# Shaping a nanobody interface on Hfq

The nanobody covers a patch of β-strands, an adjoining loop and part of a helix on the RNA-binding protein Hfq from unclassified Acidobacteriota. This surface mixes exposed aromatic and aliphatic side chains with charged ones. All structures and binding effects described here are model predictions, and experiments might show something different.

Target sequence: MNEARPKNPNERPAEAVQDDFLNRLRREQTPVTVLLTDGSRLAGRVKSFDRFSILLESQGQEQLLFKHAIASIAPSPTKAT

Starting nanobody: QVQLQESGGGLVQAGGSLRLSCAASGSIYKISAGGWYRQAPGKQRELVAAIVFTDATHYANSVKGRFTISRDNAANTVYLQMNSLKPEDTAVYYCNVEDRRSPDYREDYWGQGTQVTVSS

In silico complex, binder last:
């Protein structure tokens, strides 16, 4: 029974690590591949994010992704040139 | 510092409605996202509804079509309109507010929780 926890669920280390990762991806404009929970993949760059969502930009188009629909997000393999 | 004041909970009969409010006060800069979570006794807390920085919304499947999240940034308040309430909606409801001061800095605040009890 995990809820003897009465309260305000404050800081969790996992959220701080996620924020650091997403901030780095956004600041560096790292190309990323997003794997969605339905198995599909999206490529782009993180433009911004909040607690629940990530705004991904690809080829001038923006796409809002809710984090619950994301299985993973990672840097894409880079250029071959 | 930011404080959240949750209100609007209470006891209601099945089929009834409640509107929860979560008002942020203090040194808040800009609400960028808001959410409502709930936790029933013996269960894990679950996300019920979220409104994100684009005003897009997300709902748990169990509440779609019945609950509506909204916000009024001029009032620094996030709302949850709960219609067609069922006994299984009985829980303590917690609001979450994200204050984003810059692209790199966000702070999350949580309310103390408000009890919603739906009697059959």
């Amino acid at each position: 029974m995990n809820e003897a926890r009465p309260k305000n669920p404050n800081e969790r280390p996992a959220e701080a690590v996620q924020d650091d990762f997403l901030n780095r991806l956004r600041r560096e404009q790292t190309p990323v591949t997003v794997l969605l929970t339905d198995g599909s993949r999206l490529a782009g760059r993180v433009k911004s994010f909040d607690r629940f969502s990530i705004l991904l930009e690809s080829q001038g188009q923006e796409q809002l992704l809710f984090k619950h629909a994301i299985a993973s997000i990672a840097p894409s393999p880079t250029k071959a040139t | 510092q930011v404080q959240l004041q949750e209100s609007g909970g209470g006891l209601v009969q099945a089929g009834g409605s409640l509107r929860l409010s979560c008002a942020a006060s203090g040194s808040i800069y800009k609400i960028s996202a808001g959410g409502w979570y709930r936790q029933a006794p013996g269960k894990q807390r679950e996300l019920v509804a979220a409104i994100v920085f684009t005003d897009a919304t997300h709902y748990a499947n169990s509440v779609k079509g019945r609950f509506t999240i909204s916000r009024d940034n001029a009032a620094n308040t996030v709302y949850l309109q709960m219609n067609s309430l069922k006994p299984e909606d009985t829980a303590v409801y917690y609001c979450n507010v994200e204050d984003r001061r810059s692209p790199d800095y966000r702070e999350d605040y949580w309310g103390q929780g408000t009890q919603v009890t739906v009697s059959s």

Residues are numbered sequentially along each chain, not by an antibody scheme. Each step is compared with the reference, the best design up to that point.

## CDR2 and the target's strands

Step 1 applies Y29F/D55G/H58Y, and the design ranks about the same, leaving the start as the reference. Binder positions 29 and 55 make no lasting contact with Hfq before or after. Y58 lies against target F66 and H68 as the histidine does, but lacks its hydrogen bond to H68. Nearby, binder F53 loses contact with target L64, and binder A56 with target F66.

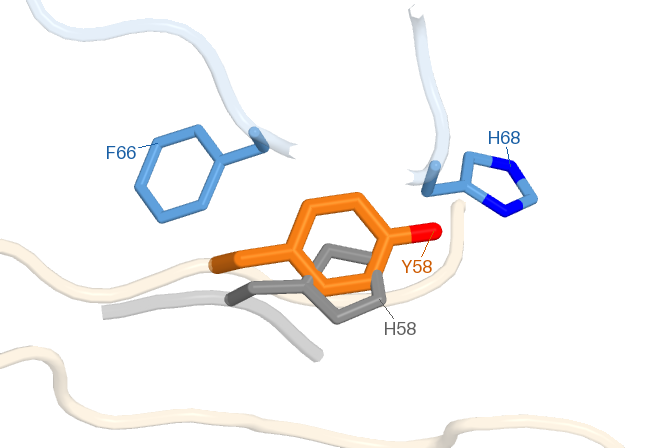
H58Y beside target F66 and H68, with the old side chain in gray, the new one in orange and target residues in blue. In every panel, a dashed line is a polar contact in that particular model; the text goes by what most predictions agree on, which may be fewer bonds.

Step 2 makes H58Y alone, and predicted affinity is essentially unchanged, so the edit is not kept. Again the ring stays against target F66 and H68 while the hydrogen bond disappears, suggesting that either aromatic side chain can cover this spot.

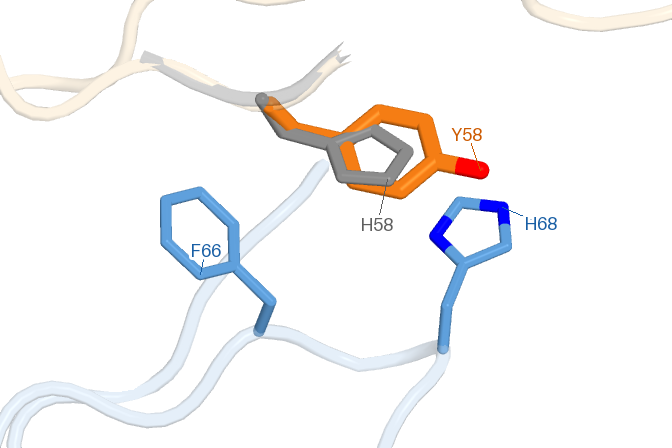
H58Y with target F66 and H68.

With V52H in step 3, the modelled interface deteriorates sharply, and valine stays. Binder V52 nestles among target D50, F52, S53 and F66, whereas the histidine variant cannot be placed reliably. An imidazole ring is probably too large for that space.

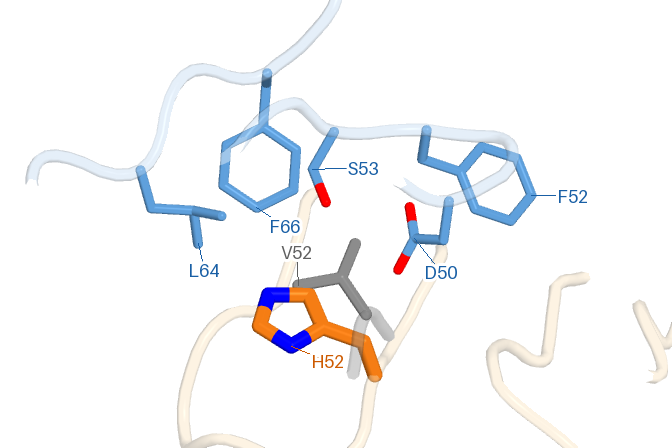
V52H laid onto the earlier design's pose, with target D50, F52, S53, L64 and F66.

Step 4, R100Y in CDR3, ranks worse and is dropped. Binder R100 hydrogen-bonds to the backbone of target F49. The variant's binding position is uncertain, but a rigid tyrosine may be unable to reproduce a bond made by the long, flexible arginine.

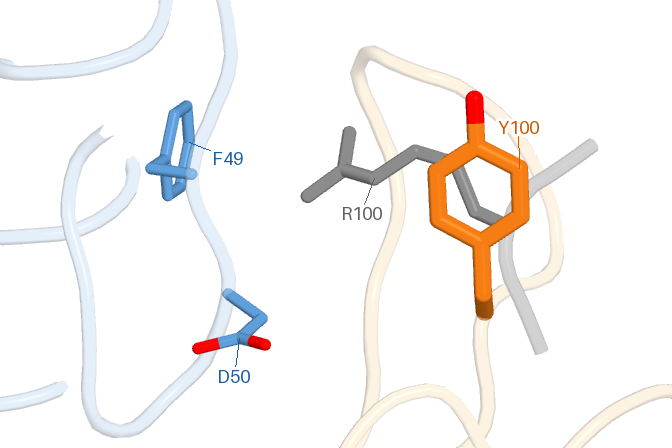
R100Y with target F49 and D50.

Step 5 combines V52L/T54G/A56I, and predicted affinity decreases steeply, so none is retained. In the reference, binder T54 rests on target L64, while binder V52 and A56 both meet target F66. No dependable arrangement emerges for the variant. Larger side chains could crowd F66 and glycine could loosen the loop, but these effects cannot be separated here.

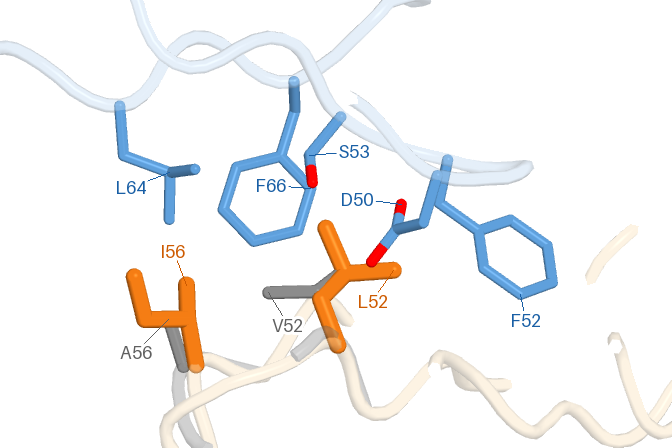
V52L and A56I laid onto the earlier design's pose, with target D50, F52, S53, L64 and F66.

V52S, in step 6, ranks better and becomes the reference. Serine keeps the contact with target F66 but gives up those with D50, F52 and S53. Lost packing does not itself explain a gain; possibly a small hydroxyl-bearing residue suits the polar neighbourhood of target D50 and S53 better than valine's methyl groups do.

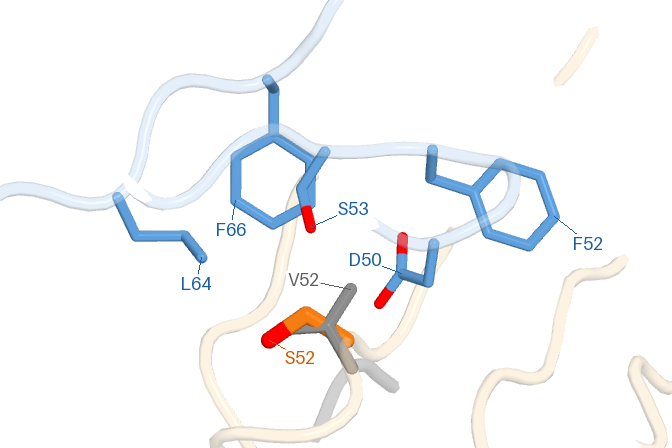
V52S with target D50, F52, S53, L64 and F66.

## CDR3 near target D19 and R51

Step 7 introduces G34A/R106S/D108V, and the modelled interface improves, so all three edits carry forward. Position 34 in CDR1 only grazes target F52 with either residue. Binder R106 forms a salt bridge with target D19 but sits near the like-charged target R51, whereas S106 has no persistent contact. Similarly, binder D108 pairs with target R51 but lies near target E15, whereas V108 simply packs against R51.

The binder also shifts, bringing its framework L47 against target H68. Relief of charge repulsion may outweigh the lost salt bridges, although no single edit can be credited.

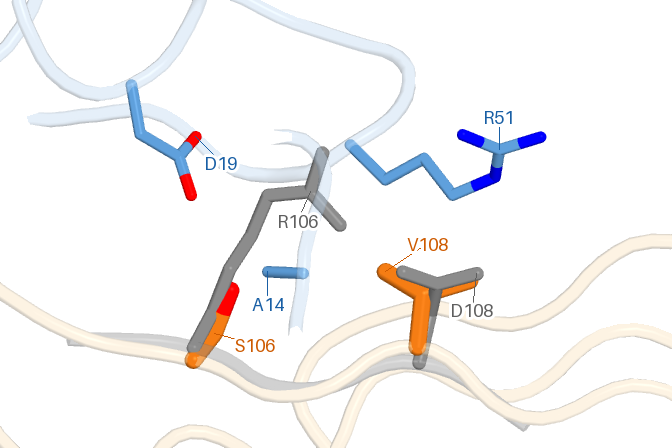
D108V and R106S, with the old binder laid onto the new pose beside target A14, D19 and R51.

In step 8, S106T decreases predicted affinity, and serine remains. The threonine just brushes target D19, and the binder moves. Its L47 leaves target H68 and its D104 loses a backbone hydrogen bond to target N23. These losses appear to cost more than is gained by separating binder E98 from the like-charged target D50.

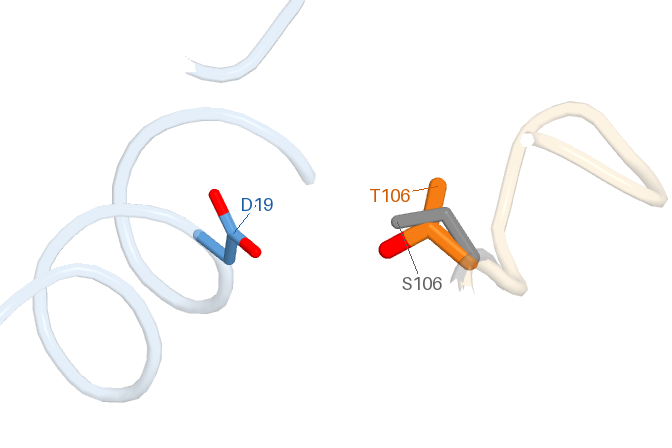
S106T, with the old binder laid onto the new pose beside target D19.

## The strand surface and the neighbouring helix

Step 9, F53Y/P103A/Y109L, ranks about level with the reference and is not adopted. Binder F53 lies across target S48, F49, D50, L55 and L64. Tyrosine keeps the packing and backbone hydrogen bond with D50, but trades the remaining packing for a hydrogen bond to S48. Binder position 103 still only skims target N23 and R26, while L109 reaches target A14 where Y109 has no stable partner. Gains and losses may cancel.

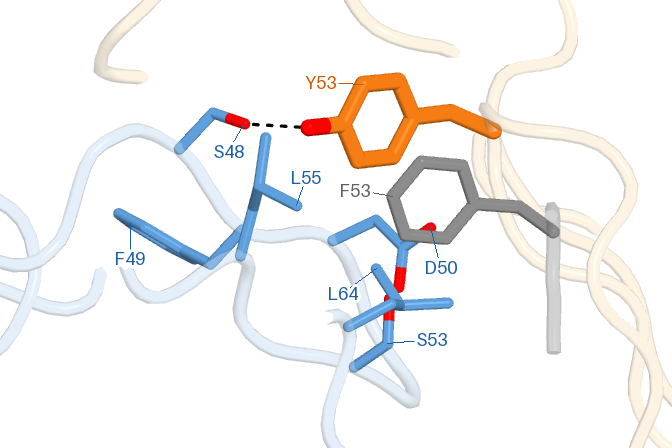
F53Y with target S48, F49, D50, S53, L55 and L64.

S52Y follows in step 10 and ranks far worse, leaving the reference unchanged. Serine fits against target F66, but the tyrosine variant finds no well-defined placement. As with histidine, a ring seems to exceed the room available, even when it carries a polar group.

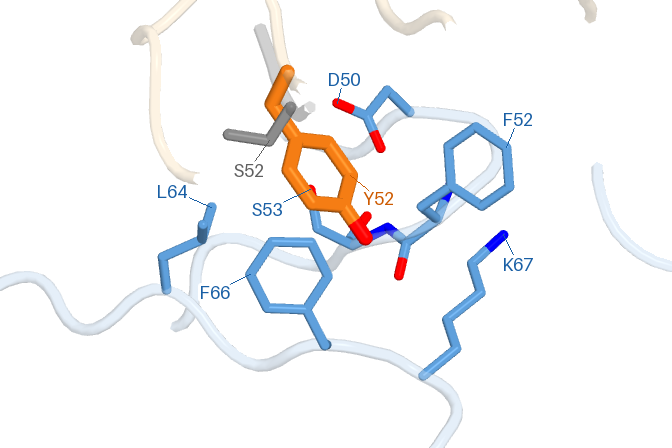
S52Y laid onto the earlier design's pose, with target D50, F52, S53, L64, F66 and K67.

Step 11 makes S52L, and the modelled interface deteriorates severely, so serine again stays. With leucine replacing the small residue beside target F66, the complex cannot be modelled with confidence. This points to size rather than aromaticity as the problem, and suggests that leucine alone could account for the outcome of step 5.

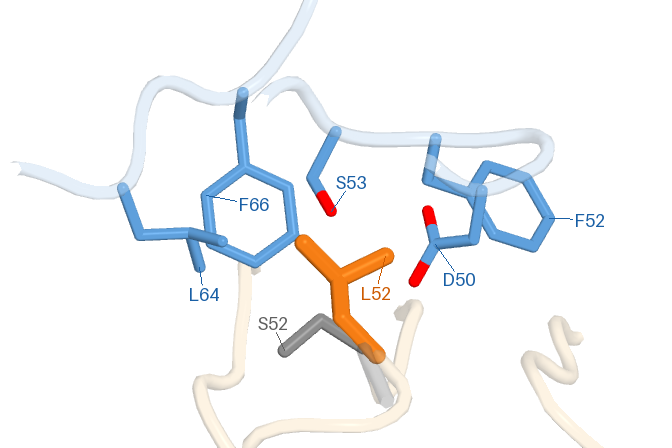
S52L laid onto the earlier design's pose, with target D50, F52, S53, L64 and F66.

With A34G/S52V/D104E in step 12, predicted affinity decreases greatly, and the set is discarded. Binder position 34 remains marginal to target F52, V52 recovers its earlier packing, and binder L47 parts from target H68. On the helix, E104 preserves aspartate's contacts with target N23 and its salt bridges to target R26 and R27. Undoing the favourable V52S probably contributes, but the contacts do not explain so large a drop, and D104E is not tested alone.

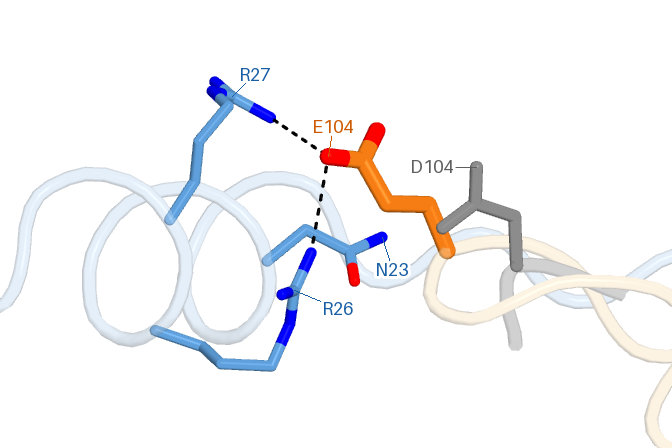
D104E with target N23, R26 and R27.

Step 13, P103F in CDR3, ranks worse, and proline is kept. Where proline lightly touches target N23 and R26, phenylalanine packs against R26 and adds a backbone hydrogen bond to it, with a shift of the binder. The new contacts do not account for the decline; perhaps proline's constrained backbone helps shape the loop, although alanine is tolerated within the combination in step 9, so the ring's bulk may matter more.

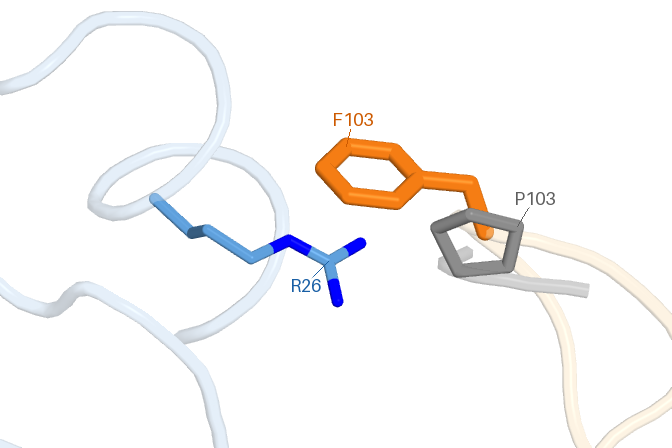
P103F with target R26.

In step 14, S52T increases predicted affinity and gives the new reference. Threonine retains the contact with target F66 and extends to S53 and L64. Some packing is lost elsewhere: binder Y37 on target F52, binder L47 on target H68 and binder N96 on target R51. Threonine has roughly valine's shape together with serine's hydroxyl, so it plausibly fills the site while suiting its polar edge.

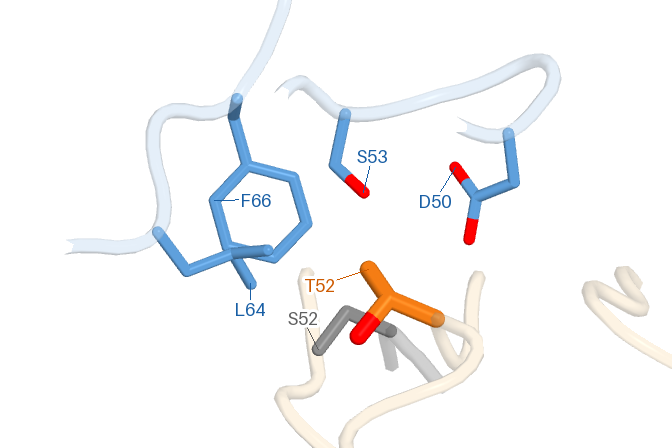
S52T with target D50, S53, L64 and F66.

Step 15 tests A56I alone, and the design ranks far worse, so alanine stays. Binder A56 sits against target F66, while the isoleucine variant has no trustworthy docked structure. The likely explanation is that CDR2 approaches this ring too closely to accommodate a large, branched side chain.

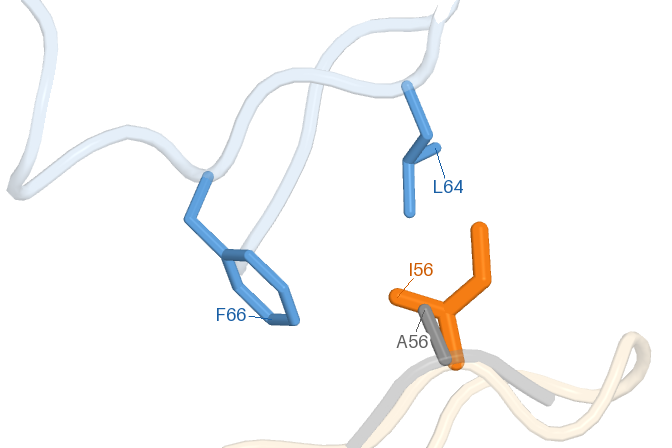
A56I laid onto the earlier design's pose, with target L64 and F66.

## CDR3 along the N-terminal segment

With S106Y in step 16, the modelled interface deteriorates greatly, and the edit is rejected. In the current reference, binder S106 forms a backbone-to-backbone hydrogen bond with target V17. Tyrosine instead packs against and hydrogen-bonds to target D19, and the binder repositions.

Binder N96 and P103 gain packing on target R51 and R26, respectively, but binder D104 loses its hold on target N23 and binder Y105 leaves target A16. As with threonine, a side chain that reaches D19 seems to displace the loop from more useful contacts.

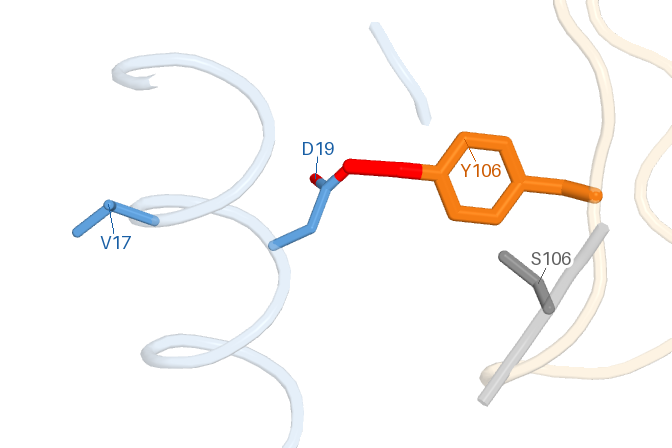
S106Y with target V17 and D19.

## The interface as a whole

The best design is that of step 14. It carries G34A/V52T/R106S/D108V relative to the start and ranks far better, although confidence in its predicted interface is only moderate.

Final nanobody: QVQLQESGGGLVQAGGSLRLSCAASGSIYKISAAGWYRQAPGKQRELVAAITFTDATHYANSVKGRFTISRDNAANTVYLQMNSLKPEDTAVYYCNVEDRRSPDYSEVYWGQGTQVTVSS

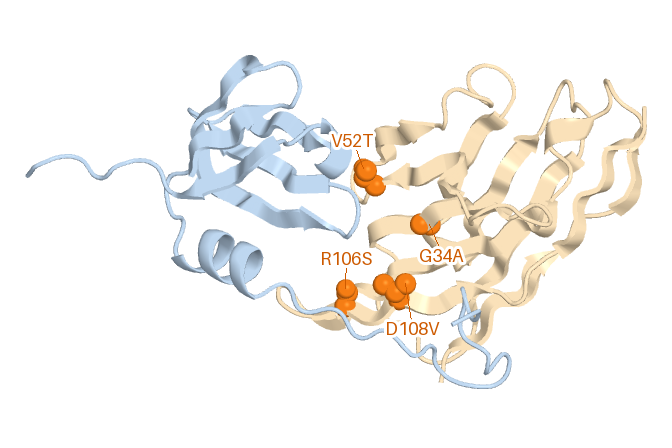
The whole final complex, with the target in pale blue, the binder in pale orange and the side chains that differ from the start as orange spheres.

On the target's strands, the predictions favour a close-fitting CDR2. Binder position 52 does best with a small hydroxyl-bearing side chain, threonine ahead of serine, and position 56 with alanine rather than isoleucine. Aromatic residues at binder positions 53 and 58 cover the surface around target L64 and F66, with no evident gain from tyrosine. Binder A33, L47 and A50 surround target F52, and binder Y37, N96 and E98 hydrogen-bond to target R51, though none of these positions is varied.

In CDR3, the predictions favour keeping R100 against the backbone of target F49, and P103 and D104 at the helix, where the aspartate pairs with target R26 and R27. Compact, uncharged S106 and V108, introduced together with A34, bind the target's N-terminal segment through backbone hydrogen bonds. The changes to avoid are bulky side chains at 52 and 56, aromatic replacements at 100 and 103, and enlargement of the serine at 106, even when it offers a new contact.